Client: The target is a Tudor domain-containing protein from Trichinella, possibly just one domain of it: MAKINLSSSEYLEQFAQEYKSQNILLNQYFFGKPLKELHSLNITMTKYVWPLGFYANLSIFSNTKNDMETKLQDAYKKIGEVPQFDVDAMMHDKVNNLPVAAQRHQKWNRGLLKLLEKDKAVVCFVDTGCQEYVNWGNIRPLYKQFVEWPPLAFNCKLNGLEEGDINEKATCMLQKAMPAGKTFSCHVCKWNNMQSILMDVYLGETNKVNILDEYLAEVFKRKRQQMADRMQSQKKMEEEKARRQRLLSDDYDSSDEN

The starting binder is a nanobody, numbered sequentially along its chain: QVQLQESGGGLVQPGGSLRLSCAASGRIFGLAFLSWFRQAPGKEREFVAVAIWNSDHTFYADSVQGRFTVSRDDAKNTVYLQMNSLKPEDTAVYYCAILRIGLLYNFQVYWGQGTQVTVSS

Modelled complex:
């Protein structure tokens, strides 16, 4: 069976050069504008990330994800016909972040190689956010057509609390409330192109309840009170500064007329 | 590789309508943003509208919201911009663009050559 040695350096250099030239346009015209206009959407949980983070699939890309997954399964249905990697060469070259197809529970998924070992590698699955060891027999080169879909798991964070506001018990309650596969309505509070998407997550369809109000009501209420107090104090300081400036102007004008 | 050709531009009176077409000669697949931009004389190119491939989601610049509609015909590999209630301020060269985002967040952008729209009484 033929083995393929795919240098991640050559692969990344090709796309990094395109990335530099096009990223300014997309940040300026697409991610900064079109996605900012989309404030309400549904998500499907893929992985909770301690303490307030999570990965999710966005509903606006559901058809894209289904199309990609269907084609991926068809392309890899005969695993014996897909070339295997030359593992010794890849470990020698310290290959990292190489796009691959990897099988979990008899289903092919897209991933990136992270930690290479003799018999297995860690694969970061880009469409769920999960990371797992996968035996090399279940890892194959990712066909170029599948490199043309972006990662479809989005890194998200619950808006309204910080890591220091919650304890282990509260975090476990949120994790149980947001299991993988469950769908929620959300409001996007802040889009980030390189960071977590900050969002409010809601329960219910008609009378939506913020998940933090439902499960952590006292903590969330206290945090909102603290933020309101800070905003009011800042406003009062700005009003006093403006008043002082007017008094100084009146004194200056008076003293200079003669 | 994708090649784009716009058509449907022309001279129209204020309040009138035009329909622009953008025919693609290559395959559109994956996550793609099917977009219209415009550039008036002496100004920078600006966003007009976008449709996300294989999705019902569309977005518009504030200046055209409610007047312009972007659509697509997947079988003909064509993107449309329906422009209604045209104003002199809409006078520009209109460009079709297709943007794709890859696995490593690499972007591929394909531009058309542009079609002139002139709104004049």
């Amino acid at each position: 069976m033929a083995k393929i040695n795919l240098s991640s350096s050559e692969y990344l250099e090709q796309f990094a050069q395109e990335y530099k030239s096009q990223n300014i346009l997309l940040n300026q015209y697409f991610f900064g504008k079109p996605l900012k206009e989309l404030h309400s959407l549904n998500i499907t949980m893929t992985k909770y990330v301690w303490p307030l983070g999570f990965y999710a699939n966005l509903s606006i890309f559901s058809n894209t994800k289904n199309d990609m997954e269907t084609k991926l399964q068809d392309a890899y249905k005969k695993i014996g016909e897909v070339p295997q990697f030359d593992v010794d060469a890849m470990m020698h070259d310290k290959v990292n972040n190489l796009p691959v197809a990897a099988q979990r529970h008899q289903k092919w998924n897209r991933g990136l190689l992270k930690l290479l070992e003799k018999d297995k590698a860690v694969v970061c699955f880009v469409d769920t956010g999960c990371q797992e060891y996968v035996n090399w027999g279940n890892i194959r080169p990712l066909y170029k057509q599948f490199v043309e879909w972006p990662p479809l798991a989005f890194n998200c964070k619950l808006n309204g609390l910080e890591e220091g506001d919650i304890n282990e018990k509260a975090t476990c309650m949120l994790q149980k409330a947001m299991p993988a596969g469950k769908t929620f309505s959300c409001h996007v509070c802040k889009w980030n192109n390189m960071q977590s998407i900050l969002m409010d997550v809601y329960l219910g369809e008609t009378n939506k309840v913020n998940i933090l109000d439902e499960y952590l009501a006292e903590v969330f209420k206290r945090k909102r009170q603290q933020m309101a107090d800070r905003m009011q104090s800042q406003k009062k300081m700005e009003e006093e500064k403006a008043r002082r400036q007017r008094l100084l102007s009146d004194d200056y004008d008076s003293s200079d007329e003669n | 590789q994708v090649q784009l050709q716009e058509s449907g531009g022309g001279l129209v009176q204020p309040g009138g309508s035009l329909r622009l077409s953008c025919a693609a000669s290559g395959r559109i697949f994956g996550l793609a943003f099917l977009s219209w931009f415009r550039q008036a004389p002496g100004k920078e190119r600006e966003f007009v509208a976008v449709a996300i491939w294989n999705s019902d989601h569309t977005f518009y610049a504030d200046s055209v919201q409610g007047r312009f509609t972007v659509s697509r015909d997947d079988a003909k590999n064509t993107v449309y911009l329906q422009m209604n209630s045209l104003k002199p301020e809409d006078t520009a060269v209109y460009y079709c663009a297709i943007l794709r985002i890859g696995l490593l967040y690499n972007f591929q952008v394909y531009w058309g050559q542009g079609t002139q729209v002139t709104v004049s009484s």

Where does it sit?

Consultant: On a surface combining helical residues such as Phe15, Tyr19 and Glu148, strand residues such as Pro99, and loop residues such as Phe61 and Pro150. Every structure and binding change here is a computed prediction, with nothing measured. Each round is compared with the parent, the best design so far.

Client: Can I order isoleucine in place of the binder's Val109 without losing binding?

Consultant: No, predicted binding drops. In CDR3, Val109 rests against target Gln22, while the variant has no reliable placement. The extra carbon may crowd that spot, so valine stays.

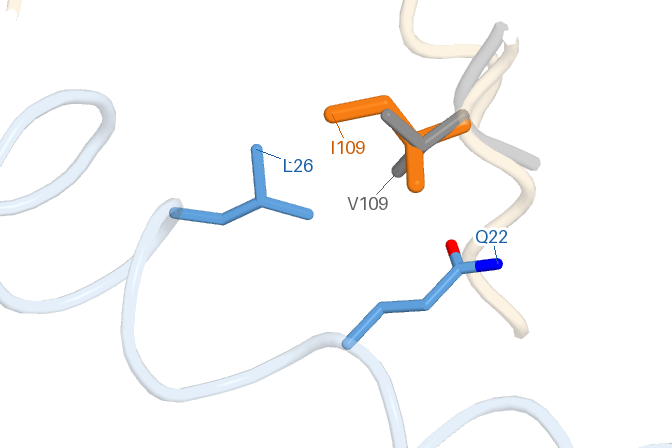
Isoleucine in place of Val109 near target Gln22 and Leu26, with the old side chain gray, the new one orange and target residues blue. Each close-up shows one of several predicted models, with close polar atoms joined by dashes; the text goes by what most predictions agree on, which may be fewer bonds.

Client: Does tyrosine in place of His57, in CDR2, improve binding?

Consultant: Yes, modelled binding goes up. Histidine touches target Ile60. Tyrosine keeps that contact, reaches Leu38 and hydrogen-bonds to the backbone of Pro34, so a longer ring with a hydroxyl seems to suit this patch. Contacts elsewhere rearrange, including a new backbone bond from binder Leu31 to target Glu148. This becomes the parent.

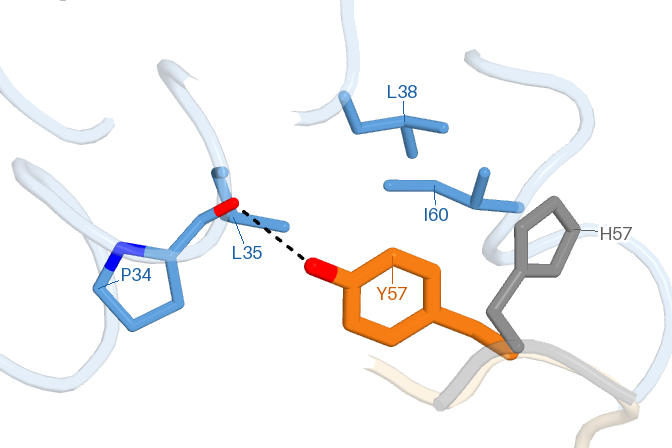
Tyrosine in place of His57, with target Pro34, Leu38 and Ile60.

Client: Is arginine in place of the binder's Leu99 worse than the parent?

Consultant: No, they are predicted to be comparable. This CDR3 leucine touches target Leu26 and Phe30, and arginine keeps only Phe30, perhaps through its hydrocarbon stem. Binder Phe33 also loses target Phe61. Leucine stays.

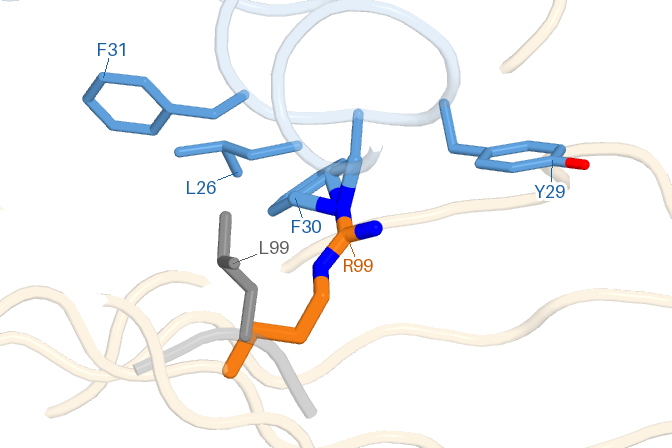
Arginine in place of Leu99, with target Leu26 and Phe30.

Client: What is the expected affinity change for alanine in place of Phe29, in CDR1, with histidine in place of Arg100, in CDR3?

Consultant: None to speak of. Phenylalanine lies against target Glu148 and arginine forms a salt bridge with it. Alanine only grazes it, and histidine has no lasting contact. Apparently neither interaction is essential, but the parent stands.

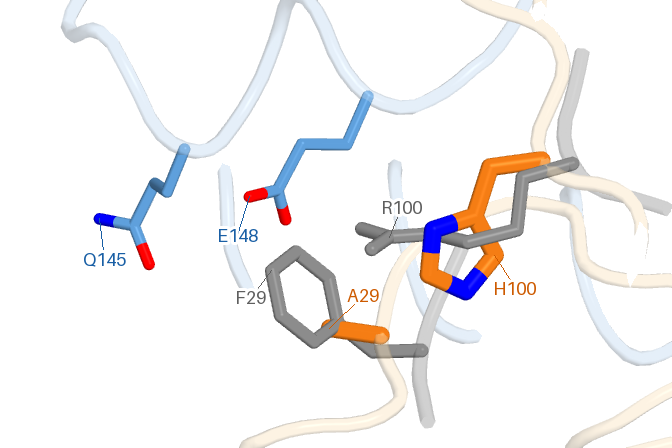
Alanine in place of Phe29 and histidine in place of Arg100, with target Gln145 and Glu148.

Client: How is binding affected by leucine in place of Tyr105 and threonine in place of Gln108, both in CDR3?

Consultant: Negatively, in the prediction, and the binder docks differently. Tyr105 covers target Pro150, Pro151, Met194 and Gln195, whereas leucine meets Tyr55, Val126, Pro151 and the Asn155 backbone. Position 108 trades target Tyr19 for Asn193. Losing a flat ring against prolines may matter, but either substitution could be responsible.

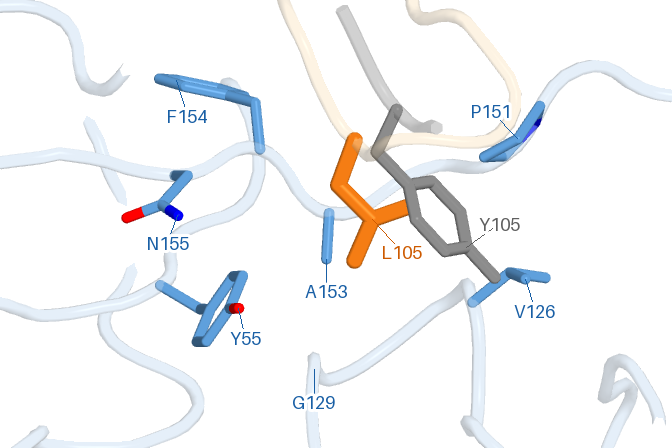
Leucine in place of Tyr105, with the old binder overlaid on the new pose near target Tyr55, Val126 and Pro151.

Client: Is it safe to order asparagine in place of Ser55, in CDR2, with valine in place of Gln108?

Consultant: No, binding is predicted to fall sharply. Ser55 hydrogen-bonds to the backbone of target Ile60, and Gln108 touches Tyr19. The variant finds no dependable pose, so I cannot tell which contact matters more.

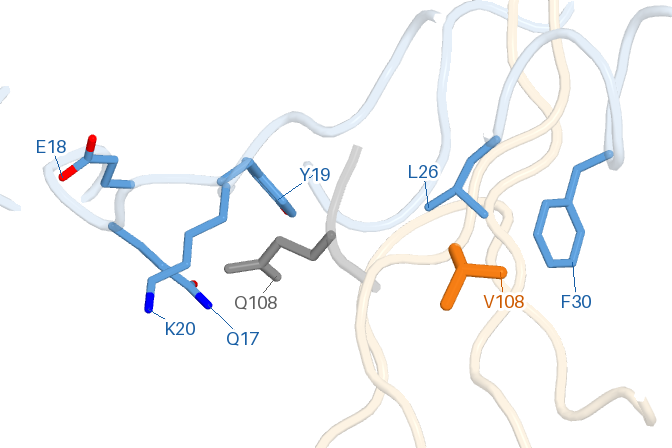
Valine in place of Gln108, overlaid on the parent's pose near target Tyr19 and Leu26.

Client: Does threonine in place of Ile101, in CDR3, with glutamine in place of Tyr105 help?

Consultant: No, computed binding is far worse, with no trustworthy pose. Both original side chains lie against target Pro150. Polar replacements plausibly suit that nonpolar surface poorly, though their effects cannot be separated.

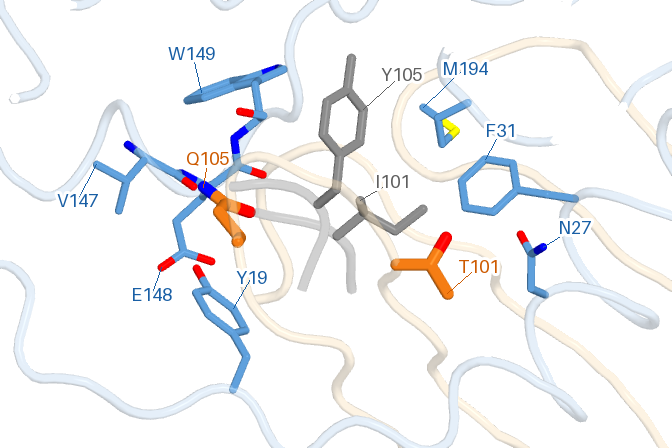
Threonine in place of Ile101 and glutamine in place of Tyr105, overlaid on the parent's pose near target Phe31, Trp149 and Met194.

Client: Is phenylalanine in place of the binder's Gly30, with leucine in place of Tyr105, worse than the parent?

Consultant: Yes, far worse by prediction. Gly30, in CDR1, makes a backbone hydrogen bond to target Thr64. The binder now adopts another pose, with its new phenylalanine on target Tyr19 and Gln22 and its leucine again near Tyr55, Val126 and Pro151. Both Leu105 variants relocate, suggesting that tyrosine helps fix the orientation.

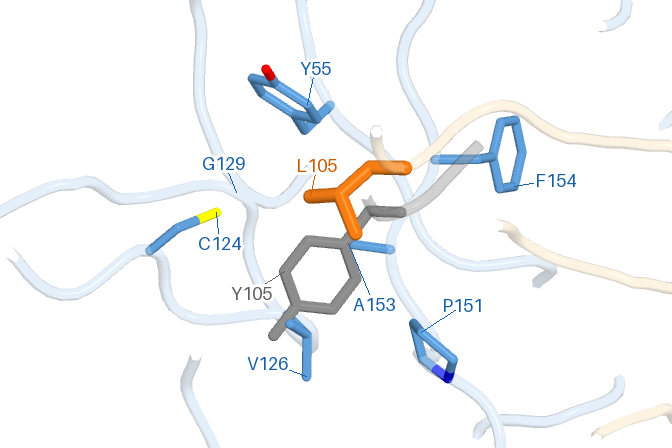
Leucine in place of Tyr105, with the old binder overlaid on the new pose near target Tyr55, Pro151 and Ala153.

Client: What affinity change is expected from leucines in place of both Gly30 and Ile101?

Consultant: A large decrease. With no credible pose, neither the bond to target Thr64 nor the contact with Pro150 can be confirmed. One substitution adds bulk and the other moves a branch point, and either could spoil a close fit.

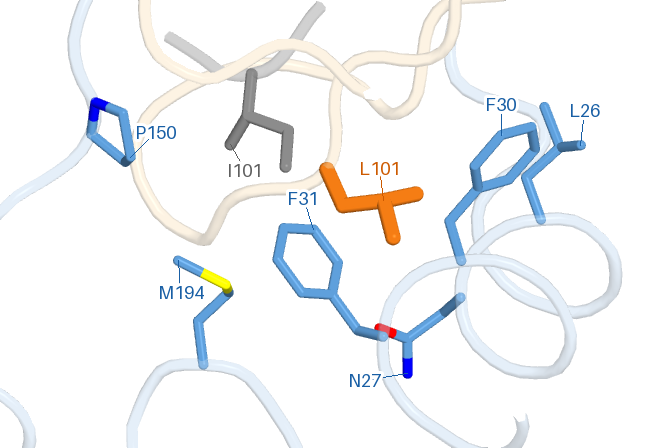
Leucine in place of Ile101, overlaid on the parent's pose near target Phe31, Pro150 and Met194.

Client: What happens to binding with tyrosine in place of the binder's Leu31 and glutamine in place of Arg100?

Consultant: It is predicted to suffer badly, and the placement becomes uncertain. In the parent, CDR1's Leu31 sits against target Phe61 and Pro150 and bonds to the Glu148 backbone, while Arg100 supplies the salt bridge. Losing that bridge is tolerated in the histidine round, so I suspect the bulky tyrosine, without proof.

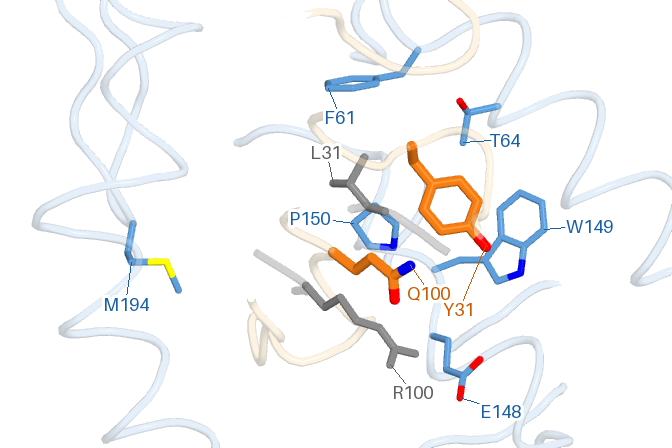
Tyrosine in place of Leu31 and glutamine in place of Arg100, with target Phe61, Glu148 and Pro150.

Client: Can I order lysine in place of Ile101 and keep binding?

Consultant: No, expect a steep loss. Isoleucine's contact with target Pro150 gives way to no convincing pose, and here a single substitution is responsible. Together with the threonine and leucine rounds, this suggests that both nonpolar character and shape count.

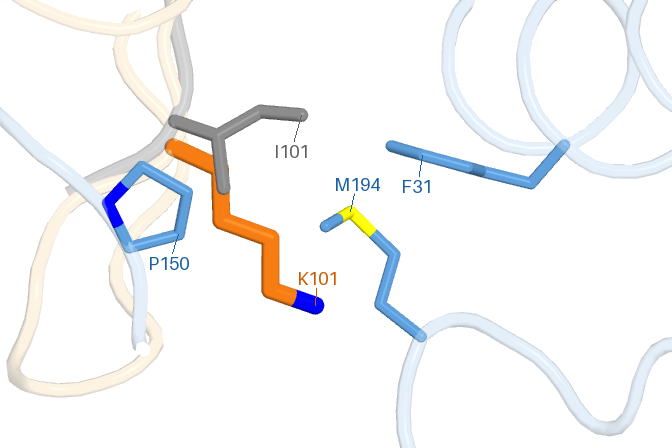
Lysine in place of Ile101, with target Phe31, Pro150 and Met194.

Client: Does leucine in place of Gly30, on its own, improve binding?

Consultant: No, modelled binding is worse. Leucine touches target Asp67 and Trp149 instead of bonding to Thr64, the pose shifts, and binder Leu31 loses its backbone bond to Glu148. Glycine probably lets the loop lie close. The drop is milder than with both leucines, implying that Leu101 adds its own cost.

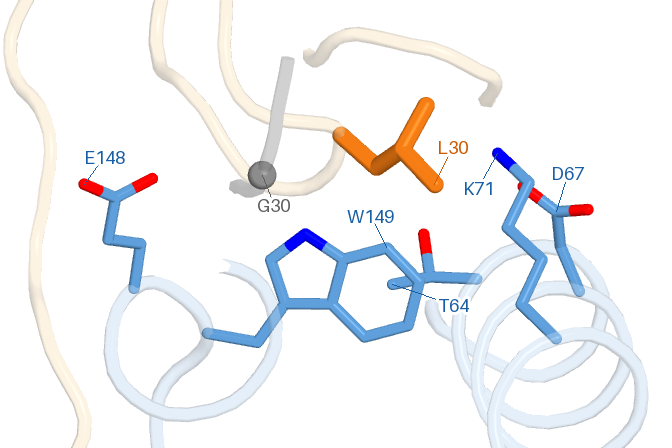
Leucine in place of Gly30, with target Thr64, Asp67 and Trp149.

Client: Is isoleucine in place of Leu99, with phenylalanine in place of Leu104, both in CDR3, worse than the parent?

Consultant: No, it is predicted to be better. Ile99 keeps target Leu26 but loses Phe30. Leu104 has no steady partner, whereas phenylalanine reaches target Phe15, Tyr19, Pro99 and Leu112. Binder Asn106 also gains target Glu18. Filling that hydrophobic patch is the likely benefit, though neither substitution is tested alone. Both carry forward.

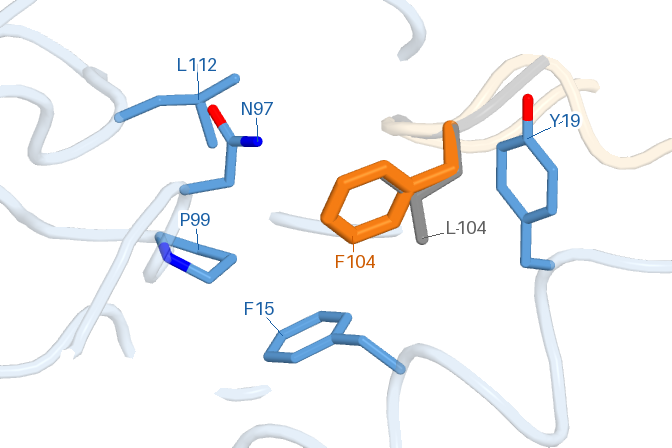
Phenylalanine in place of Leu104, with target Phe15, Tyr19, Pro99 and Leu112.

Client: What is the expected affinity change for tyrosines in place of the binder's Phe29 and Leu103?

Consultant: An increase. Position 29 keeps target Glu148 and adds Trp149. In CDR3, Leu103 touches target Pro99, Val126, Val147 and Pro151. Tyrosine gives up Pro151, adds Arg110, Leu112 and Leu142, and hydrogen-bonds to the Gly111 backbone, while retaining the backbone bonds to Val147 and Trp149. The pocket seems to suit a ring with a polar tip, although the pair shares the credit. Both join the parent.

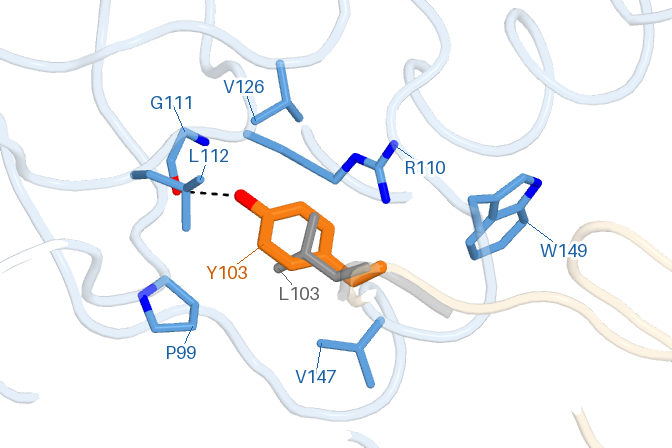
Tyrosine in place of Leu103, with target Pro99, Arg110, Gly111, Leu112 and Val147.

Client: How does binding respond to tyrosine in place of Asn54, in CDR2, with methionine in place of Phe104?

Consultant: Very negatively, according to the prediction. Position 54 keeps target Asn63 and adds Asp67. Phe104 touches target Phe15, Glu18, Tyr19, Pro99 and Val147, with a backbone bond to Gln22, but methionine retains only Phe15. Like leucine, it seems a poor stand-in for the ring, though Tyr54 may contribute.

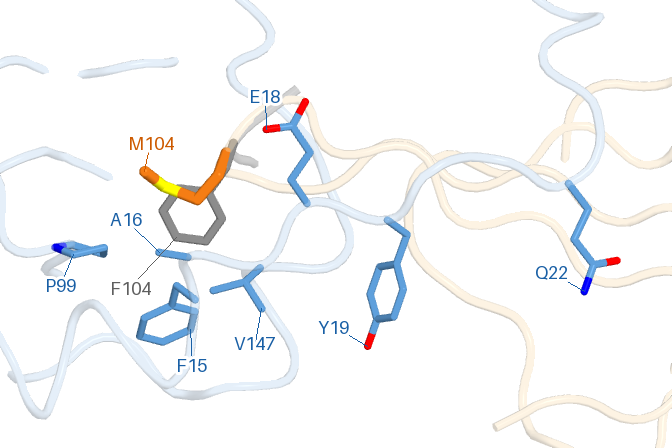
Methionine in place of Phe104, with target Phe15, Tyr19, Pro99 and Val147.

Client: Can I order isoleucine in place of Arg27, in CDR1, without losing binding?

Consultant: No, predicted binding declines. Arginine sits near target Lys71, another positive charge, and isoleucine makes no lasting contact. Removing a repulsion would ordinarily help, so the contacts do not explain this. Arginine stays.

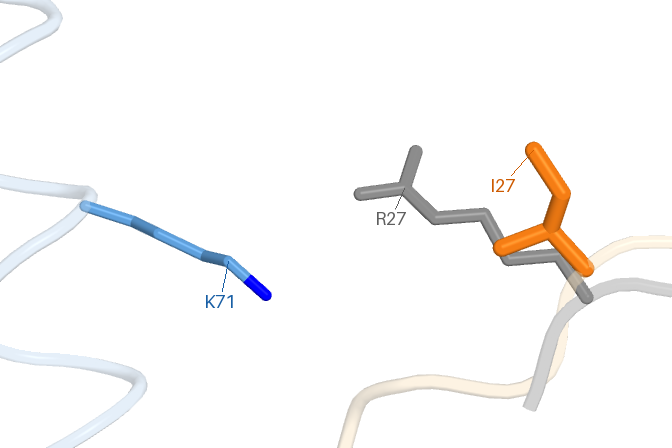
Isoleucine in place of Arg27, with target Lys71.

Client: Which design is best overall?

Consultant: The one carrying Tyr29, Tyr57, Ile99, Tyr103 and Phe104. It has a confidently modelled interface and is predicted to bind far better than the start: QVQLQESGGGLVQPGGSLRLSCAASGRIYGLAFLSWFRQAPGKEREFVAVAIWNSDYTFYADSVQGRFTVSRDDAKNTVYLQMNSLKPEDTAVYYCAIIRIGYFYNFQVYWGQGTQVTVSS

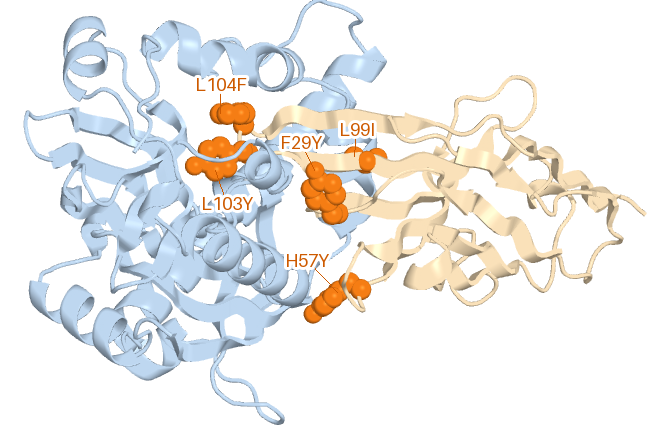
The final complex, with the target pale blue, the binder pale orange and side chains that differ from the start as orange spheres.

Client: So what does this target want from a binder?

Consultant: The predictions favor an aromatic CDR3 stretch. Tyr103 fills the pocket by target Leu112 and Val126, with its backbone paired to Val147 and Trp149. Phe104 covers target Phe15 and Tyr19, and Tyr105 lies on Pro151 and Met194. They also favor nonpolar Ile101 and Leu31 against target Pro150, glycine at binder position 30, and Tyr57 beside target Ile60.

Binder positions 29, 99 and 100 look more forgiving. Avoid bulk at 30, lysine at 101, and isoleucine at 27 or 109. On evidence from paired substitutions, also be wary of other replacements at 101, a ring at 31, non-aromatic side chains at 104 or 105, and replacing Gln108.